The starting design is a 63-residue minibinder with three helices, set against an ADP-ribose pyrophosphatase from the Patescibacteria group.

Target sequence: MIEWKLYLAKLLGKKRHTAYVLLEKEGKFLLVQESTSGIRGLWGLPGGGIDGGESPEQAAEREVEEESGFDVELIRKIAEIQDKKRNSVRHIFLGKIKSGELRIDKREHIDAGWFSKEEMQSLKLRGDWVIEAFDLI

Starting binder sequence: SVEEFRAEVKAYLEENPEITRDVIDVLKVKLDVDDEEIEPEGWMEWLEEYLDEVVEMILEEAQ

Modelled complex:
């Protein structure tokens, strides 16, 4: 028996919680273009799942660093966006760059870029929750 | 290798339909895709497009 089956079982038993950051720089926000086959080419906020033992804030900081290379300062929590159909909660934060430079892992993301609220309107987004998050700032 | 692991995961899901159903439900939540009903005969075909995501989710859980 390989440990991975135990990890799969653990994964299947959890309600999904995620954390994302509206990372602002000079009036624009960082978006990432997903490479995963189910959502390939769609744009979203940097973020992801909350690991066991992490707060939503810790997960947000970790995911942004992993996905973008930036060390970020979280300014405030904007919302907890519930998705009843999908039984999930998205924790949304506003953040600013503390240090680092943009670096993406092309195995995880096709591209990344800085977009204003107006510019993001032309992107294919991974879900309406991305628009909802932008509307709250 | 990632390809060998992917094949192992696929084989396990093919042998365990209740687990496959649960994986599909999680994927629909994670990927924010439509929650359309899929007949059991079509589960592995549907899942094939997302098998890399399943592999990634397992590896992330191990970290």
């Amino acid at each position: 028996m390989i440990e991975w089956k135990l990890y799969l079982a653990k994964l299947l038993g959890k309600k999904r919680h995620t954390a994302y950051v509206l990372l602002e720089k000079e009036g624009k926000f960082l978006l990432v273009q997903e490479s995963t086959s189910g959502i390939r080419g769609l744009w979203g906020l940097p973020g992801g799942g909350i690991d066991g033992g992490e707060s939503p804030e810790q997960a947000a900081e970790r995911e942004v660093e992993e996905e973008s290379g930036f060390d970020v300062e979280l300014i405030r929590k904007i919302a907890e966006i519930q998705d009843k159909k999908r039984n999930s909660v998205r924790h949304i934060f506003l953040g600013k760059i503390k240090s680092g430079e943009l670096r993406i892992d092309k195995r995880e993301h096709i591209d990344a870029g800085w977009f204003s609220k107006e510019e993001m309107q032309s992107l294919k987004l991974r879900g309406d929750w991305v628009i909802e998050a932008f509307d709250l700032i | 290798s990632v390809e060998e692991f992917r094949a192992e995961v696929k084989a396990y899901l093919e042998e365990n339909p209740e687990i496959t159903r649960d994986v599909i439900d999680v994927l629909k939540v994670k990927l924010d895709v439509d929650d359309e009903e899929i007949e059991p005969e079509g589960w592995m075909e549907w899942l094939e497009e997302y098998l890399d995501e399943v592999v990634e989710m397992i590896l992330e859980e191990a970290q």

The binder's helices gather around the target's N-terminal helix. Helix 1 covers target W4, K5 and L8. Helix 2 meets L12 and reaches R16, R86 and S88, while helix 3 lies along W4, Y7, L8 and L11 and forms salt bridges with K10 and K14. All structures and outcomes here are inferred from a model's predictions, not measured. Each candidate mutates the best design so far, and its mutations carry forward only if it ranks better.

What do L13A and V33Y do together?

The candidate ranks worse. Neither binder L13, in helix 1, nor V33, in the loop after helix 2, has a steady target contact beforehand. The mutant cannot be placed reliably, so contacts leave the loss unexplained.

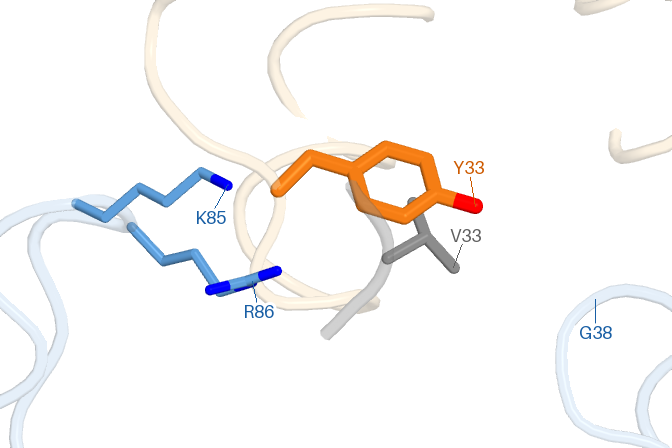
V33Y is overlaid on the earlier pose near target G38, K85 and R86, with the old side chain gray, the new one orange and target residues blue. Only one of the repeated predictions is pictured each time, with dashes for its possible hydrogen bonds; the description keeps to bonds found in a majority of the models.

How about F5L, V9A, L13I and V33I?

The calculation disfavors them and leaves the binder's position uncertain. Binder F5 and V9 both rest against target W4 beforehand. Alanine may be too small to cover that indole ring, although no single mutation can be blamed.

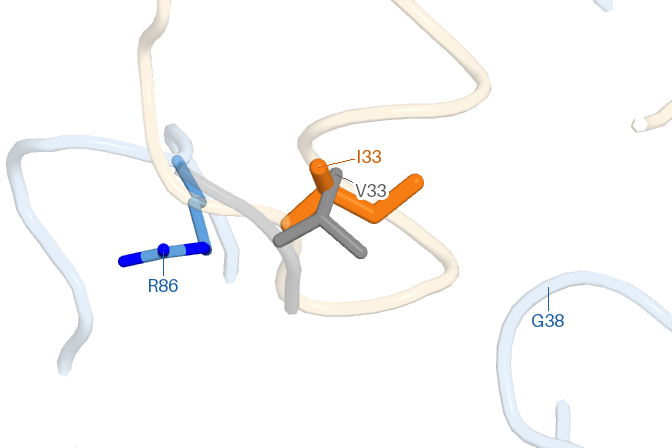
V33I is overlaid on the earlier pose beside target G38 and R86.

What comes of V9L with D35Y?

The ranking is essentially unchanged, so the starting design stays. Leucine keeps valine's contact with target W4, suggesting room for a larger hydrophobic residue. The loop tyrosine reaches target I39, where aspartate had no steady partner, without a net benefit.

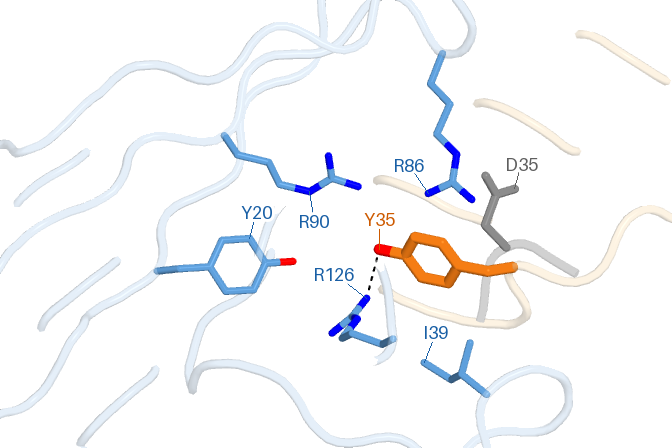
D35Y appears in the new pose among target Y20, I39, R86, R90 and R126.

And V9I with D22E?

The modelled interface improves, and both carry forward. Binder position 9 still meets target W4, and position 22 still meets L12. Each side chain gains a carbon and may fit more snugly, but the unchanged partners do not reveal which matters.

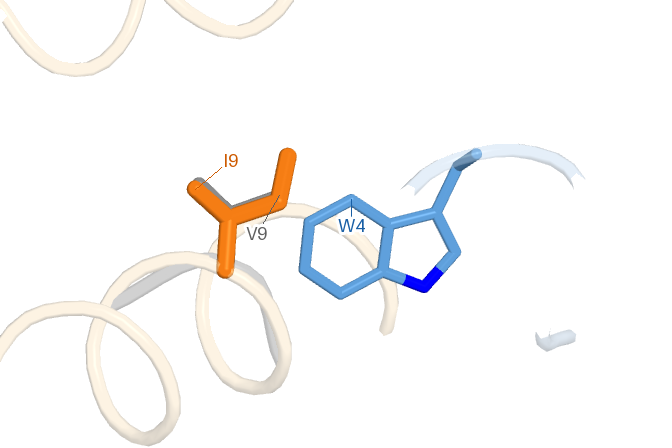
V9I appears in the new pose beside target W4.

How do E8A, K30D, D35A and I58V fare?

They rank worse, with no dependable placement. The alanines remove the group that hydrogen-bonds binder E8 to target W4 and the charge that now pairs binder D35 with R86. Valine shortens a side chain lying against target W4 and L8, while K30 has no steady contact to lose. Several losses may add up.

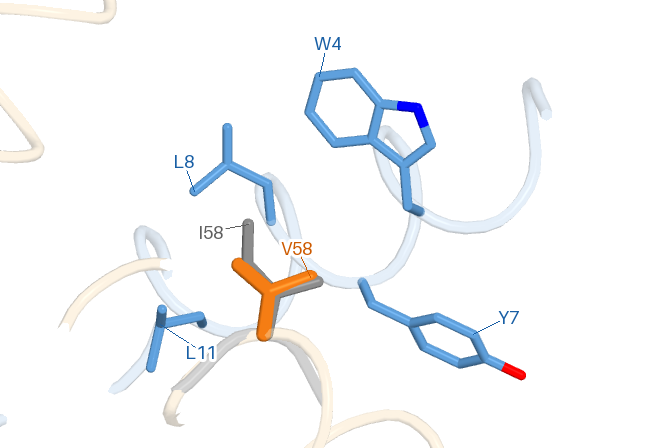
I58V is overlaid on the earlier pose near target W4, Y7, L8 and L11.

What happens with E8D and E37Q?

The modelled interface deteriorates. The shorter binder D8 loses the hydrogen bond to target W4, and neutral Q37 gives up a salt bridge to K85. Binder D34 gains a bridge to target R90, but D35 and E61 lose theirs to R86 and K10. Poorer charge pairing is a plausible cause.

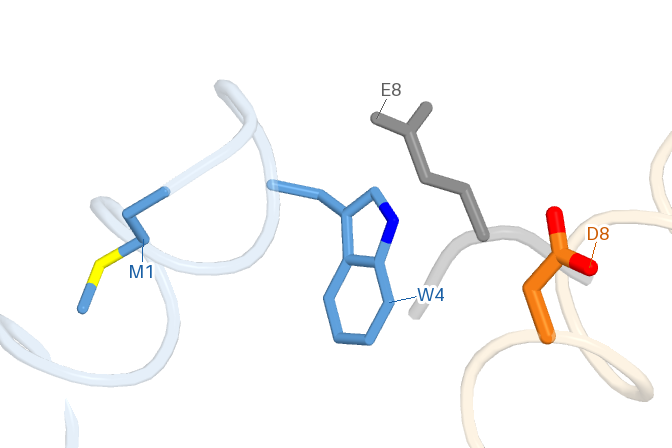
E8D is shown with target M1 and W4.

What if E8D comes with E22D, D25N and E36T?

This set is favored and becomes the best design so far. Binder D8 again only grazes target W4, and the restored D22 stays on L12. N25 settles against target R86, while binder T36 lies against G38 and I39 and makes a backbone hydrogen bond with R86. Binder D34 gains salt bridges to target R90 and R126, although the D35 bridge to R86 and the E61 bridge to K10 again disappear. A better-seated loop may explain the gain.

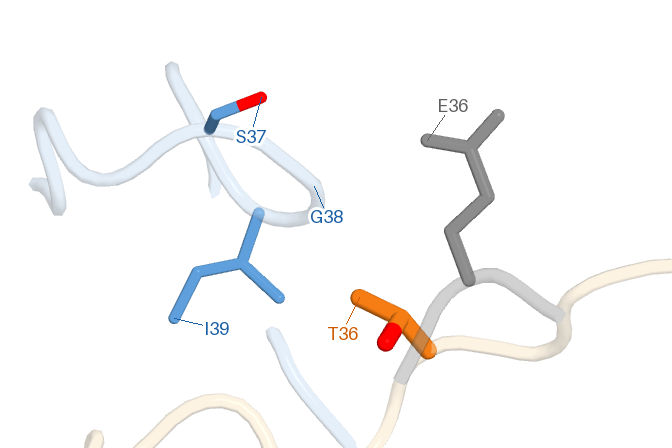
E36T is shown with target S37, G38 and I39.

Where do F5M, Y12L, D32M and D34E lead?

The candidate ranks far worse, and the model cannot settle its position. Beforehand, binder F5 and Y12 cover target W4, D32 hydrogen-bonds to Y20 and pairs with R126, and D34 pairs with R90 and R126. Removing aromatic rings, removing a charge or lengthening an acid could each disturb that fit.

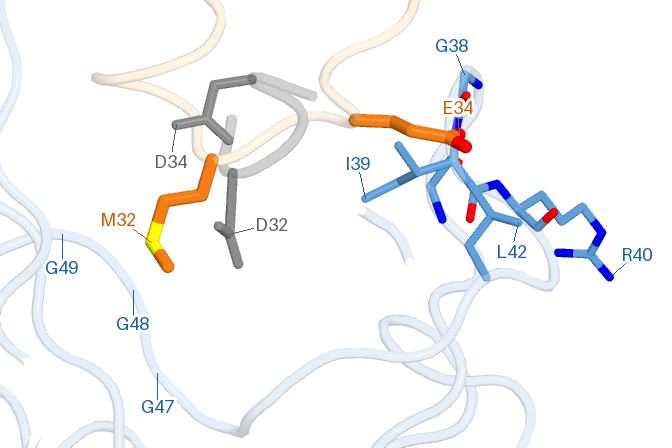
D32M and D34E are overlaid on the earlier pose near target T36, G38, I39, G47 and G48.

What is the effect of E61L and A62S?

They are strongly disfavored, with no reliable pose. Both original helix 3 residues touch target Y7, and E61 also pairs with K14. Leucine cannot make that salt bridge, and serine brings a hydroxyl to a nonpolar contact, so either may be costly.

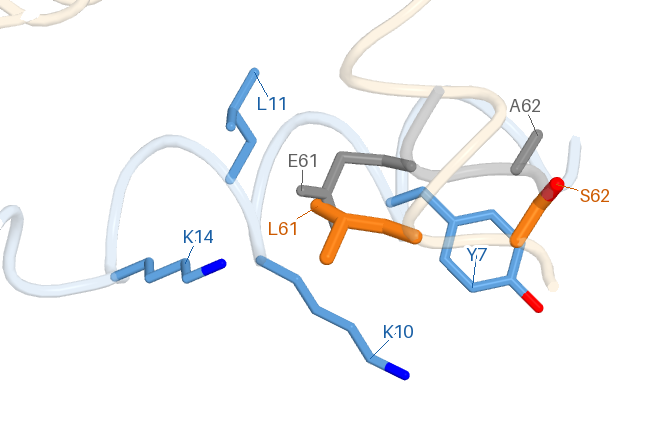
E61L and A62S are shown with target Y7, K10, L11 and K14.

How does the design take D34G, D35N, E61A and A62T?

Its modelled interface deteriorates sharply, leaving the placement unresolved. Binder D34 and D35 both pair with target R90 and R126 beforehand, and E61 with K14. Neutralizing all three probably undermines two separate patches, while threonine adds bulk beside target Y7.

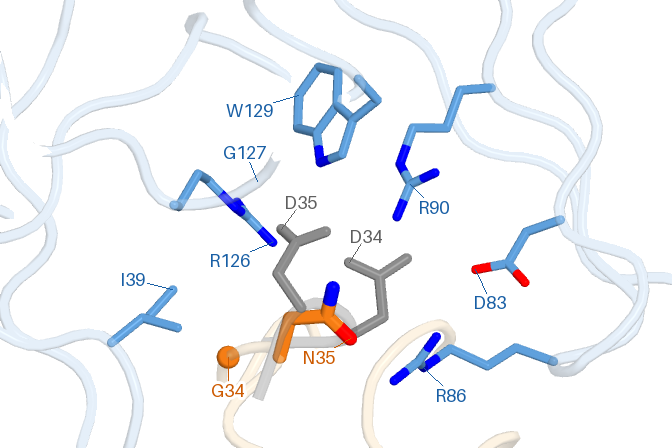
D34G and D35N are overlaid on the earlier pose near target R86, R90, R126 and W129.

What about V29A, V33E, M57R and E61D?

These rank far worse and yield no trustworthy pose. Alanine trims a side chain nestled against target R16, R86 and S88. Charges replace binder V33, against target T36 and I39, and M57, against L11, while aspartate shortens the reach toward K14. Lost hydrophobic contact is a likely contributor.

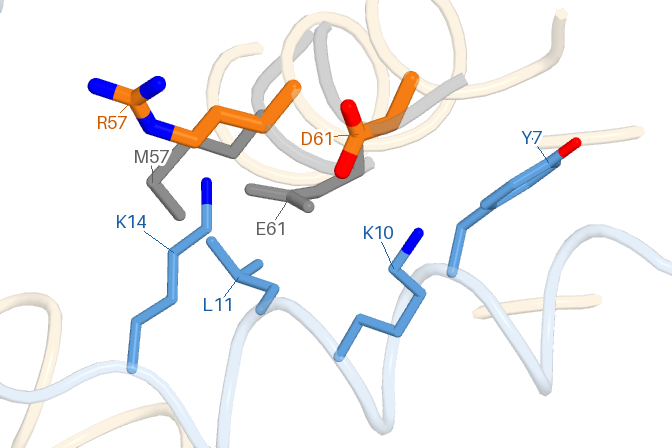
E61D and M57R are overlaid on the earlier pose near target Y7, K10, L11 and K14.

What follows from F5L and K28L?

The modelled interface improves greatly, and both are kept. Binder L5 preserves the contact with target W4. K28 had placed a positive charge near target R86, whereas leucine just brushes it. Relief of that repulsion is an appealing explanation, though the mutation is not tested alone. Binder D8 also closes on target W4, and a backbone hydrogen bond with R86 shifts from binder T36 to V33.

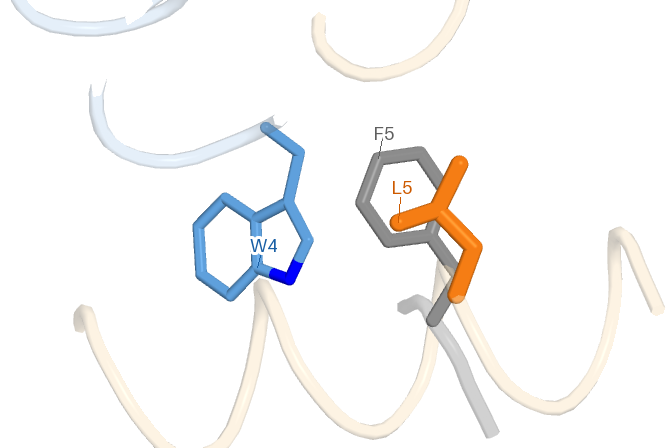
F5L is shown beside target W4.

How do T36E, L51F, E53Y and V54L compare?

The calculation favors them, and all four carry forward. The restored binder E36 meets target G38 and takes over the backbone hydrogen bond with R86, where threonine had lost steady contact. Binder N25 gains hydrogen bonds to target R86 and the K85 backbone. In helix 3, L54 only skims target L11, and positions 51 and 53 still lack steady contacts, so any contribution from those two is probably indirect.

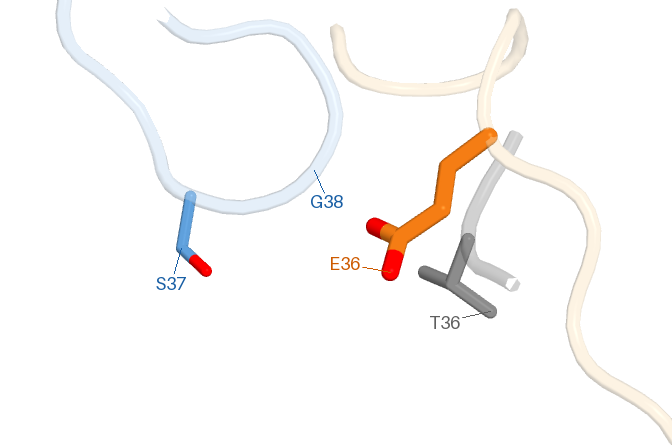
T36E is shown with target S37 and G38.

What do Y12F, N25D, D35N and E37N bring?

They bring a far worse ranking. Binder F12 keeps tyrosine's partners, and D25 trades its hydrogen bonds for a salt bridge to target R86. N35 loses the bridges to target R90 and R126 and a hydrogen bond to W129, bonding instead to the R126 backbone. N37 loses the bridges to target K85 and R86. Neutral amides appear to be poor substitutes for these loop acids.

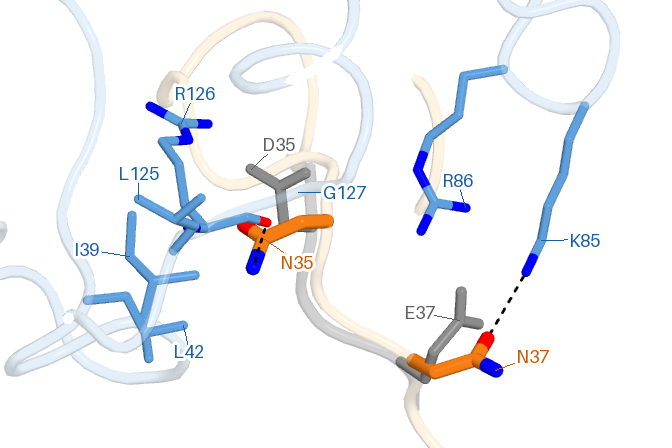
D35N and E37N are shown with target K85, R86, R126 and G127.

How does V26E with A62N turn out?

The pair is heavily disfavored, and its position is uncertain. Binder V26 rests on target L12 beforehand, and A62 on Y7. Larger, polar side chains probably fit these spots poorly and are costly to strip of water.

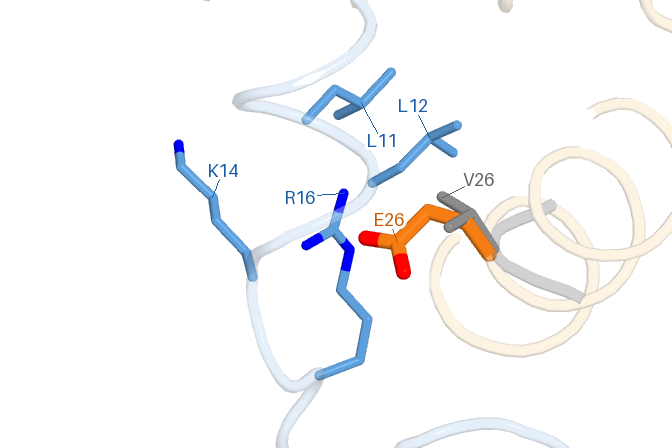
V26E is overlaid on the earlier pose near target L11, L12, K14 and R16.

And I19M with V29K?

The modelled interface deteriorates badly, with no dependable placement. Binder I19 has only glancing contact with target L8 and L12, whereas V29 sits against R16, R86 and S88. A lysine beside those arginines plausibly brings both crowding and repulsion, though methionine may contribute.

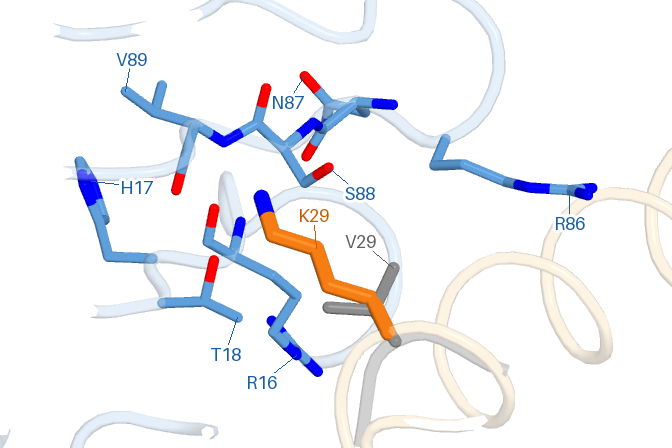
V29K is overlaid on the earlier pose near target R16, T18, R86 and S88.

Which design ranks best overall?

It carries F5L, E8D, V9I, D25N, K28L, L51F, E53Y and V54L, with positions 22 and 36 back at their starting residues. It ranks far better than the start, and its interface is predicted with confidence.

Final binder sequence: SVEELRADIKAYLEENPEITRDVINVLLVKLDVDDEEIEPEGWMEWLEEYFDYLVEMILEEAQ

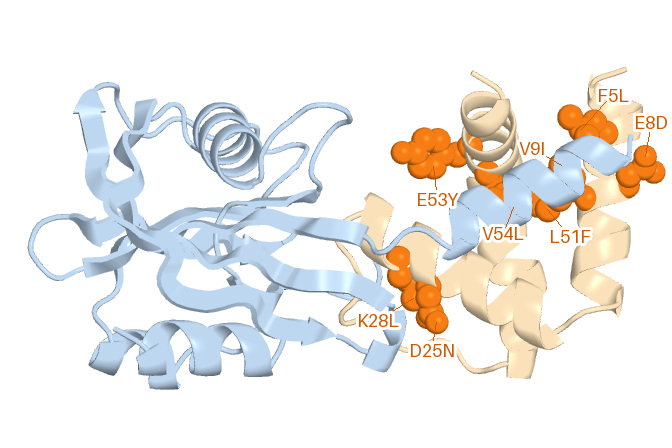
The final complex shows the target in pale blue and the binder in pale orange, with side chains that differ from the start as orange spheres.

What does this target want from a binder?

Because the mutations come in groups, preferences at single positions remain inferences. Along the target's N-terminal helix, the predictions favor a largely hydrophobic face: binder L5, I9 and Y12 around W4, V23 and V26 on L12, and M57, I58 and a small A62 along Y7, L8 and L11. Binder E61 borders that face and pairs with target K14.

At the target's basic patch, they favor an acidic binder loop, with D32, D34, D35 and E37 engaging R126, R90, K85 and R86 between them. Nearby, they favor compact hydrophobic residues at binder positions 29 and 33, a hydrogen-bonding asparagine at 25 and an uncharged residue at 28. They disfavor combinations that neutralize the loop acids or E61, put polar side chains at 26, 33, 57 or 62, or bring positive charge close to target R16 and R86.